Biphenyl 2,3-dioxygenase presents a chemically mixed site: hydrophobic side chains on strands and a helix lie among charged residues and a glycine-containing loop. An antibody Fv has to cover the greasy parts without leaving the polar groups short of partners.

The bacterial target sequence is: MQITIAKKDEILEGGRKMFAVGEKRLALFNVGGEYYCIGDICSHDDGPVAEGECDGYSIECPRHGAKFDLRDGSVLSFPAIRGIPSYPVEIVGDELTIDIDELLDTLSS

The starting Fv is: VH: EVQLQQSGAELVKPGASVKLSCTSSGFKYNIAFMQWVKQRPEEGLEWIGRIDLRNGDTKYDPKFQGKATITVDTSSNTAYLQLNSLTSEDTALYYCTRGDVIQIPGMDYWGQGTLVTVSA VL: DIQMTQSPASLSASVGETVTITCRASGNIKYKVSWFQQKQGKSPQLLVYSANLRADGVPSRFSGSGSGTQYSLKINSLQPEDFGTYYCQHIGFGQSTFGGGTKLEIK

The two are predicted to dock like this:
Amino acid sequence: MQITIAKKDEILEGGRKMFAVGEKRLALFNVGGEYYCIGDICSHDDGPVAEGECDGYSIECPRHGAKFDLRDGSVLSFPAIRGIPSYPVEIVGDELTIDIDELLDTLSS
Amino acid sequence: EVQLQQSGAELVKPGASVKLSCTSSGFKYNIAFMQWVKQRPEEGLEWIGRIDLRNGDTKYDPKFQGKATITVDTSSNTAYLQLNSLTSEDTALYYCTRGDVIQIPGMDYWGQGTLVTVSA
Amino acid sequence: DIQMTQSPASLSASVGETVTITCRASGNIKYKVSWFQQKQGKSPQLLVYSANLRADGVPSRFSGSGSGTQYSLKINSLQPEDFGTYYCQHIGFGQSTFGGGTKLEIK
């Protein structure tokens, strides 16, 4: 199921928005007019990651410097060894949407 | 415009039951929890339980097991809270609350509250 | 079951001051904390969720923080409209517990 998480104009170039779906904390980024959504959870320490420094497609965890690729959640640097969740963003008119089926499955269990 | 409209105040006798209603309007999604919160006069907030508006699944605080029953009628967008075997301890304001979509806490929007007074 | 210990129970402050309200959970609640404001005679209003995310329309002078078992709500530059009662809440998938509340009064 696709739900709207933001309007396009709500997220300025280089901007970000943190929000939640179910028990999962998420972060939406605008990188050069491209929109990426990841789980706001550092795989190294389970804390928030989206408040960290963003450089291109790289987000750096503010506590230990682990870096993740915004496009797919993959690990870019130590000390992380596992990726983080990624949620492809679909543009429908002026709305940004994601599929929440996997998130709904975790709520049902 | 989103709204949660609750039923009017109730004056009831000990031992009776009461069924409160909460009607939602203007919400974009039906995948949400409707939750109920109790507040006794001059006291704090107590979570009663919630119902998944999609499928009717319920969860209750153990303190309200057997006291409260939460149901939903999806055709009228109305959730209900039934309280059984009323005592003076049940005299309180009862709020319904929900979010836009299933989320934690899912309490972005609140009804106006329904006062239940249990009096001999 | 998670218990939420909120402190202080009451707090007096002047307009323009900065105040902090604290909640301690009986176990690690992993940022699953919300904060609510309730003015007398009104429904509660969500201020902060997921420990530090402000709800829509909430002024930036409200901020949440914390991790593990200890979380705080900070109100910078207190305004006259900020007086009322504040509640923290742990809410998980099938469980919710409110703190005992903090009554914030004008000094």

Binder residues carry HC or LC for heavy or light chain, and unprefixed residues are the target's. Numbering is sequential along each chain. All structures here are computer models, and all binding effects are predicted from them rather than measured. Each variant is compared with the parent sequence, the best design so far.

## Variant 1: LC 50 and 93

Let's talk about LC serine 50 to threonine with LC phenylalanine 93 to valine. Predicted binding hardly changes. LC Thr50 keeps the backbone hydrogen bond to Arg25 and adds packing and another hydrogen bond there, while LC Val93 trades Glu23 and Leu107 for Ser109. The pose shifts, gains and losses seem to cancel, and the parent sequence stays.

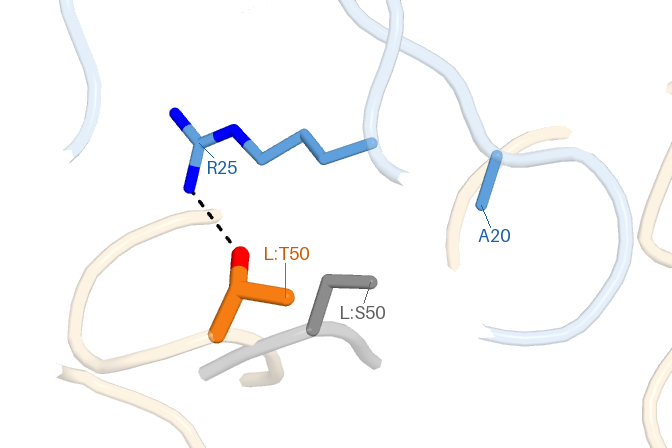
LC serine 50 to threonine near Ala20 and Arg25, with the old side chain gray, the new one orange and target residues blue. Throughout, dashed lines are the polar contacts of just the one model drawn; the text counts only contacts that most of the models share.

## Variant 2: HC 28 and LC 93

Change: HC lysine 28 to arginine and LC phenylalanine 93 to isoleucine. Predicted hold on the target: tighter. HC Arg28 keeps the salt bridge to Glu95, though a hydrogen bond to Thr4 is missing in this model. LC Ile93 still lies against Glu23 and Leu107 and adds a backbone hydrogen bond to Glu23, perhaps because a smaller hydrophobe lets the loop settle. Either change could be responsible, and both carry forward.

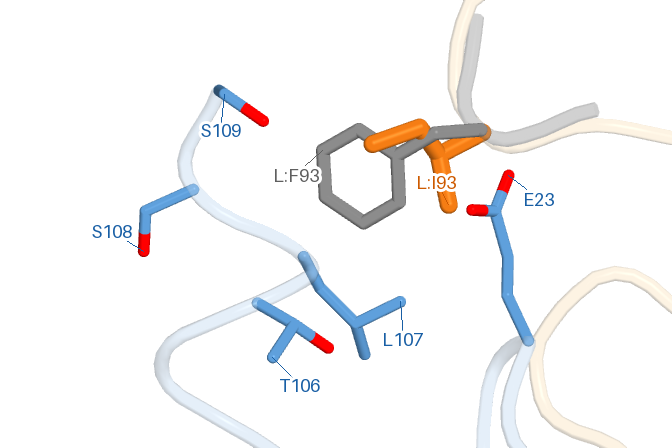
LC phenylalanine 93 to isoleucine beside Glu23 and Leu107.

## Variant 3: HC 104 and LC 30

The variant with HC isoleucine 104 to glycine and LC lysine 30 to arginine is predicted to bind about as well. The glycine gives up packing against Gly22 and Leu107 and only grazes Ala20 and Gly22. LC Arg30 forms a salt bridge with Asp46, where the lysine had no lasting partner. These may offset each other, and neither is kept.

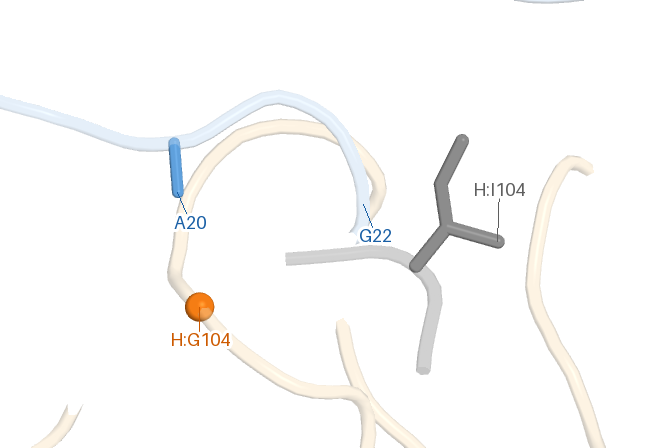
HC isoleucine 104 to glycine near Ala20 and Gly22, with the old binder overlaid on the new pose.

## Variant 4: HC 104 and LC 53

Consider HC isoleucine 104 to tyrosine with LC leucine 53 to methionine. The pair hurts predicted binding. HC Tyr104 leaves Leu107 and spreads over Ala20, Gly22 and Glu23, while LC Met53 meets Met18, Phe19 and Arg25 just as leucine does. The contacts don't clearly explain the loss. Both changes are dropped.

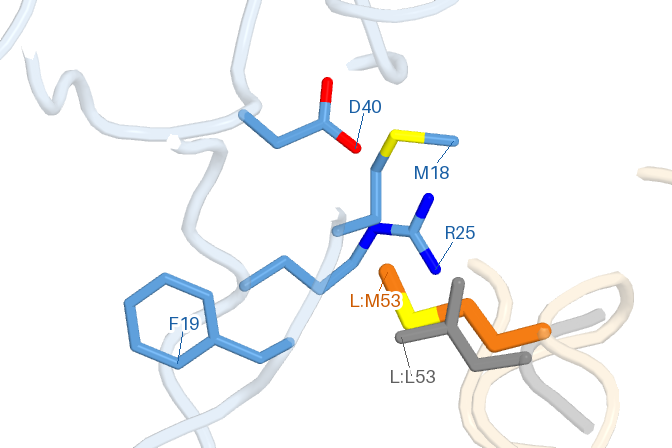
LC leucine 53 to methionine beside Met18, Phe19 and Arg25.

## Variant 5: LC 32 and 92

Change: LC lysine 32 to leucine and LC glycine 92 to serine. Modelled hold: tighter. LC Leu32 still rests against Glu23 but cannot make the lysine's salt bridge, and LC 92 only brushes Glu23 before and after. An exposed ion pair may barely repay the cost of shedding water, and serine may stiffen its loop, but the effects can't be separated. Both join the parent sequence.

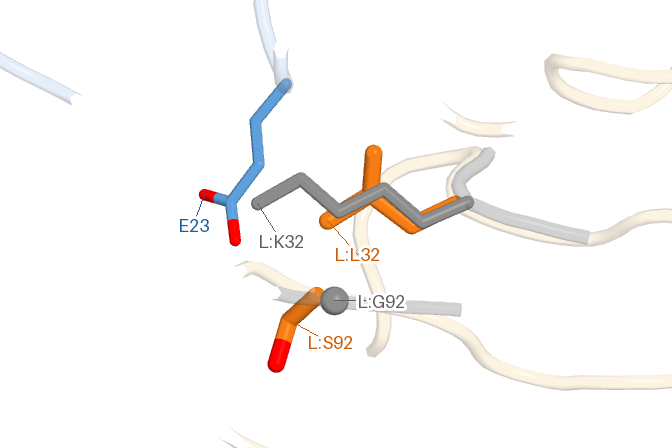
LC lysine 32 to leucine and LC glycine 92 to serine around Glu23.

## Variant 6: LC 49 and 50

With LC tyrosine 49 to tryptophan and LC serine 50 to proline, the Fv is predicted to bind far worse. LC Trp49 turns a glancing contact into packing against Ala20. LC Pro50 keeps the backbone hydrogen bond to Arg25 and leans on it, but LC Leu53 loses Arg25, and the HC CDR3 loop loses packing against Phe19 and Gly22. The pair may unsettle its neighbours, and it is discarded.

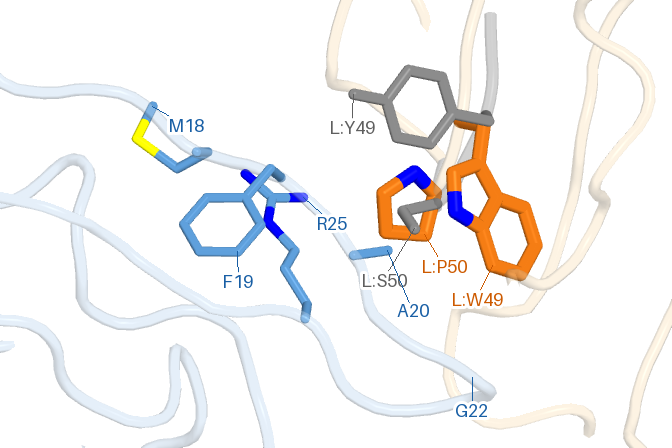
LC tyrosine 49 to tryptophan and LC serine 50 to proline near Phe19, Ala20 and Arg25.

## Variant 7: HC 104 and 105

Let's talk about HC isoleucine 104 to glycine with HC proline 105 to threonine. This helps predicted binding. Where the isoleucine only skims Gly22, HC Gly104 makes a backbone-to-backbone hydrogen bond with Ala20. HC Thr105 takes over the proline's packing against Gly22, and HC Tyr29 gains a hydrogen bond to Thr4. The same glycine brought no net gain in variant 3, so replacing the rigid proline may be what lets this loop pair with the target strand. Both are kept.

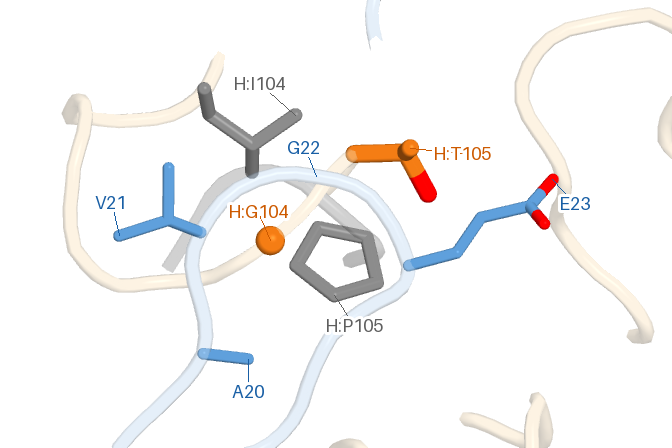
HC isoleucine 104 to glycine and HC proline 105 to threonine along Ala20 to Glu23.

## Variant 8: HC 31

Change: HC isoleucine 31 to leucine. Expected hold: neither tighter nor looser. The leucine keeps Met1 but loses Ile100 and Leu104, while a new hydrogen bond from HC Arg54 to Ser108 may compensate. Isoleucine stays.

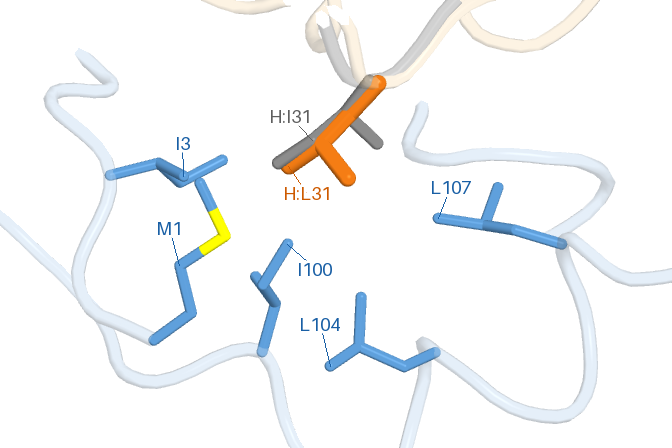
HC isoleucine 31 to leucine near Met1, Ile100 and Leu104.

## Variant 9: HC 104

The HC glycine 104 to glutamate variant is predicted to bind worse. The glutamate reaches Leu107 but forfeits the backbone bond to Ala20, and HC Tyr29 loses a bond to Thr4. HC Ile102 gains a backbone bond to Val21, apparently not enough. Backbone fit seems to matter more here than side-chain reach, so glycine stays.

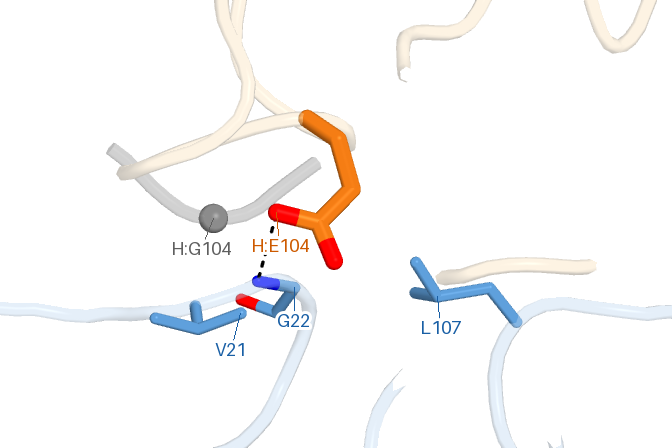
HC glycine 104 to glutamate near Val21, Gly22 and Leu107, with the old binder overlaid on the new pose.

## Variant 10: HC 101 and LC 93

Take HC valine 101 to glycine with LC isoleucine 93 to threonine. Predicted binding suffers badly. In the parent sequence, the valine covers Ile3 and the isoleucine covers Glu23 and Leu107. The variant can't be placed reliably on the target, so lost hydrophobic surface is only a plausible cause. Neither change is kept.

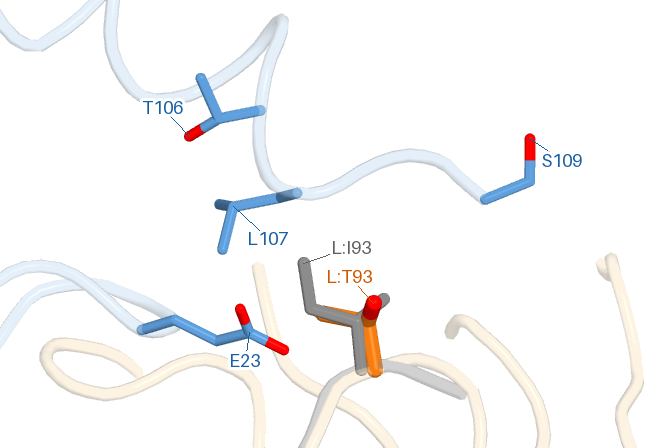
LC isoleucine 93 to threonine near Glu23 and Leu107, with the variant overlaid on the earlier pose.

## Variant 11: LC 32 and 53

Change: LC leucine 32 to proline and LC leucine 53 to phenylalanine. Computed hold: far looser. LC Phe53 keeps Met18, Phe19 and Arg25, but LC Pro32 lets go of Glu23, and neighbouring LC Tyr31 loses Gly47. Proline may distort that loop, though the bulkier ring could also contribute. Both are dropped.

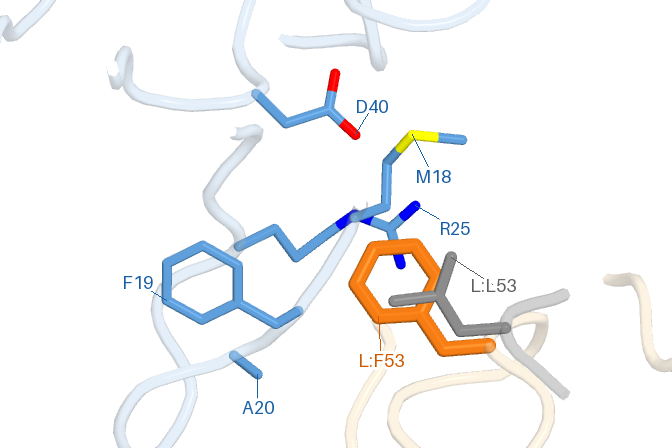
LC leucine 53 to phenylalanine beside Met18, Phe19 and Arg25.

## Variant 12: LC 93

The LC isoleucine 93 to methionine variant binds about as well in the model. Methionine preserves the backbone hydrogen bond to Glu23 and the packing against Glu23 and Leu107, and also reaches Gly22. Either hydrophobe seems to fit, and the parent sequence is unchanged.

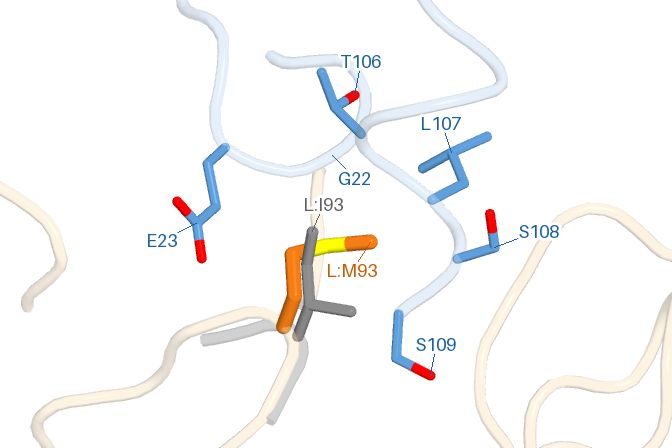
LC isoleucine 93 to methionine near Gly22, Glu23 and Leu107.

## Variant 13: LC 32 and 49

Let's talk about LC leucine 32 to arginine with LC tyrosine 49 to histidine. This hurts predicted binding. LC Arg32 restores a salt bridge to Glu23, and LC His49 retains only a faint contact with Ala20. Meanwhile HC Gln103 and HC Gly104 lose their backbone bonds to Ala20, which may outweigh the ion pair. Neither change carries forward.

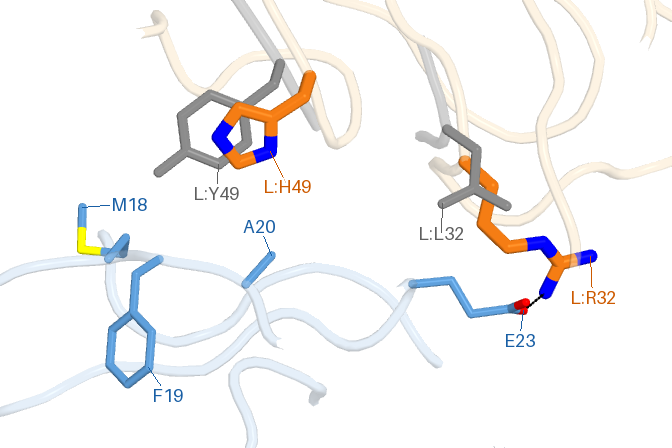
LC leucine 32 to arginine and LC tyrosine 49 to histidine near Ala20 and Glu23.

## Variant 14: HC 54

Change: HC arginine 54 to alanine. Predicted hold: far looser. The arginine lies against Leu104 on the target helix, probably beyond alanine's reach. No trustworthy pose emerges for the variant, so that explanation is tentative. Arginine stays.

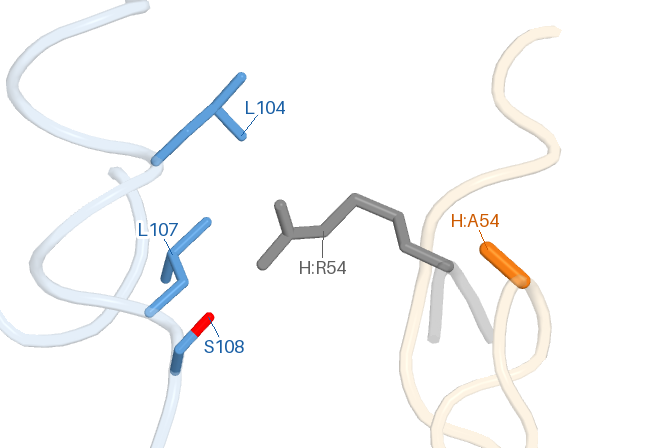
HC arginine 54 to alanine near Leu104, Leu107 and Ser108, with the variant overlaid on the earlier pose.

## Variant 15: HC 29 and LC 32

The variant with HC tyrosine 29 to glutamine and LC leucine 32 to asparagine is expected to bind far worse. The tyrosine covers Ile3 and hydrogen bonds to Thr4, whereas glutamine scarcely reaches Ile3. LC Asn32 likewise loses most of the contact with Glu23, and the HC Gln103 and HC Gly104 bonds to Ala20 disappear. Polar amides seem poor substitutes for these packing residues, and the pair is dropped.

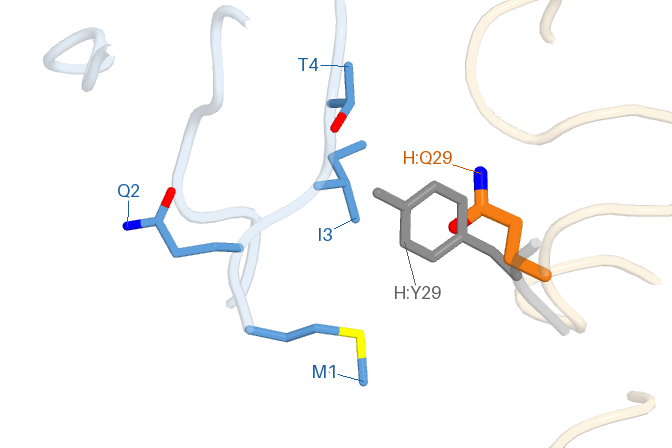
HC tyrosine 29 to glutamine beside Ile3 and Thr4.

## Variant 16: LC 49

Consider LC tyrosine 49 to tryptophan on its own. It helps predicted binding. At this framework position tyrosine only grazes Met18, Phe19 and Ala20, while the larger indole settles against Phe19 and Ala20, probably filling a gap. LC Ser50 gains a hydrogen bond to Arg25, although LC Leu53 loses Phe19. The change is kept, and it suggests that variant 6 suffered from the proline or the combination.

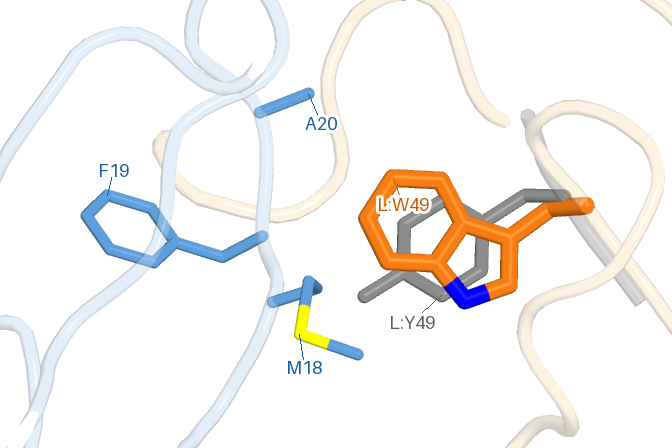
LC tyrosine 49 to tryptophan beside Met18, Phe19 and Ala20.

## Variant 17: LC 32 and 52

Change: LC leucine 32 to aspartate and LC asparagine 52 to proline. Modelled hold: far looser. LC Asp32 abandons the like-charged Glu23 for a salt bridge with Arg25. LC Pro52 touches Pro48 but cannot replace the asparagine's hydrogen bonds to Arg25 and Glu51. HC Ile102 and HC Gly104 also lose backbone bonds to Ala20, so the disruption appears to spread. Both changes are discarded.

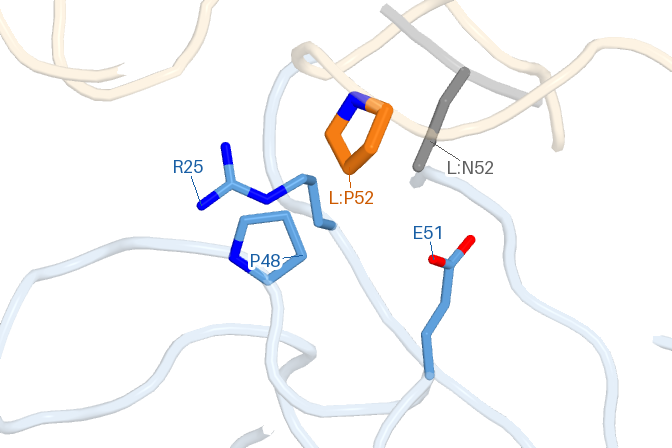
LC asparagine 52 to proline near Arg25, Pro48 and Glu51.

## Variant 18: HC 54 and LC 50

With HC arginine 54 to lysine and LC serine 50 to aspartate, the Fv is predicted to bind worse. The lysine makes only slight contact with Leu104. LC Asp50 keeps the backbone bond to Arg25 but loses the serine's other hydrogen bond, and no salt bridge appears despite the opposite charges. Either loss could matter, and neither change is kept.

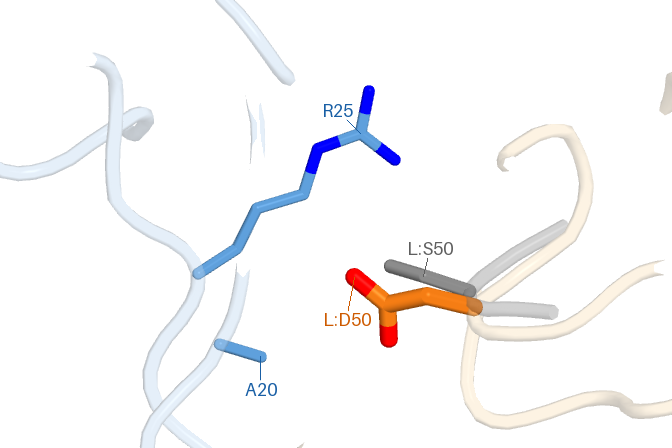
LC serine 50 to aspartate near Ala20 and Arg25.

## What the predictions favor

The best design is variant 16, predicted to bind far better than the start. It carries HC Arg28, HC Gly104 and HC Thr105, plus LC Leu32, LC Trp49, LC Ser92 and LC Ile93.

Its sequence is: VH: EVQLQQSGAELVKPGASVKLSCTSSGFRYNIAFMQWVKQRPEEGLEWIGRIDLRNGDTKYDPKFQGKATITVDTSSNTAYLQLNSLTSEDTALYYCTRGDVIQGTGMDYWGQGTLVTVSA VL: DIQMTQSPASLSASVGETVTITCRASGNIKYLVSWFQQKQGKSPQLLVWSANLRADGVPSRFSGSGSGTQYSLKINSLQPEDFGTYYCQHISIGQSTFGGGTKLEIK

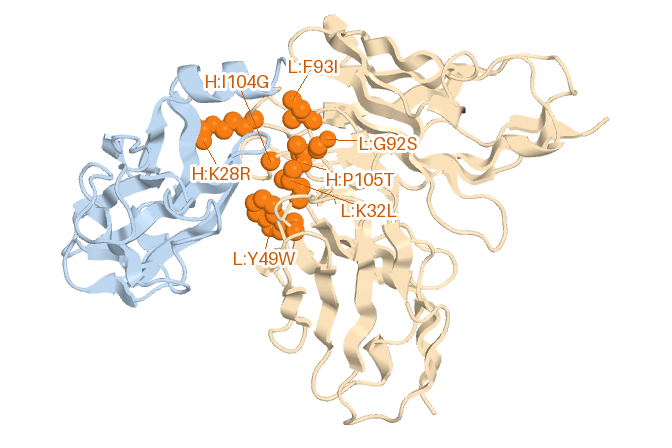
The final complex, with the target pale blue, the binder pale orange and side chains that differ from the start as orange spheres.

At the centre, the predictions favor backbone pairing between HC 102 to 104 and Ala20, with glycine at HC 104 followed by threonine. Around that they favor packing: HC Tyr29 and HC Val101 against Ile3, the long HC Arg54 against Leu104, LC Trp49 against Phe19 and Ala20, LC Leu32 against Glu23, and isoleucine or methionine at LC 93 against Leu107. The favored polar partners are HC Arg28 for Glu95, and the small, neutral LC Ser50 and LC Asn52 for Arg25.

Single changes argue against shortening HC 54 to alanine or putting glutamate at HC 104. Paired changes argue, less directly, against proline at LC 32, 50 or 52 and against shrinking the packing residues or making them polar. Be wary of chasing salt bridges, too: no variant that adds one here improves predicted binding.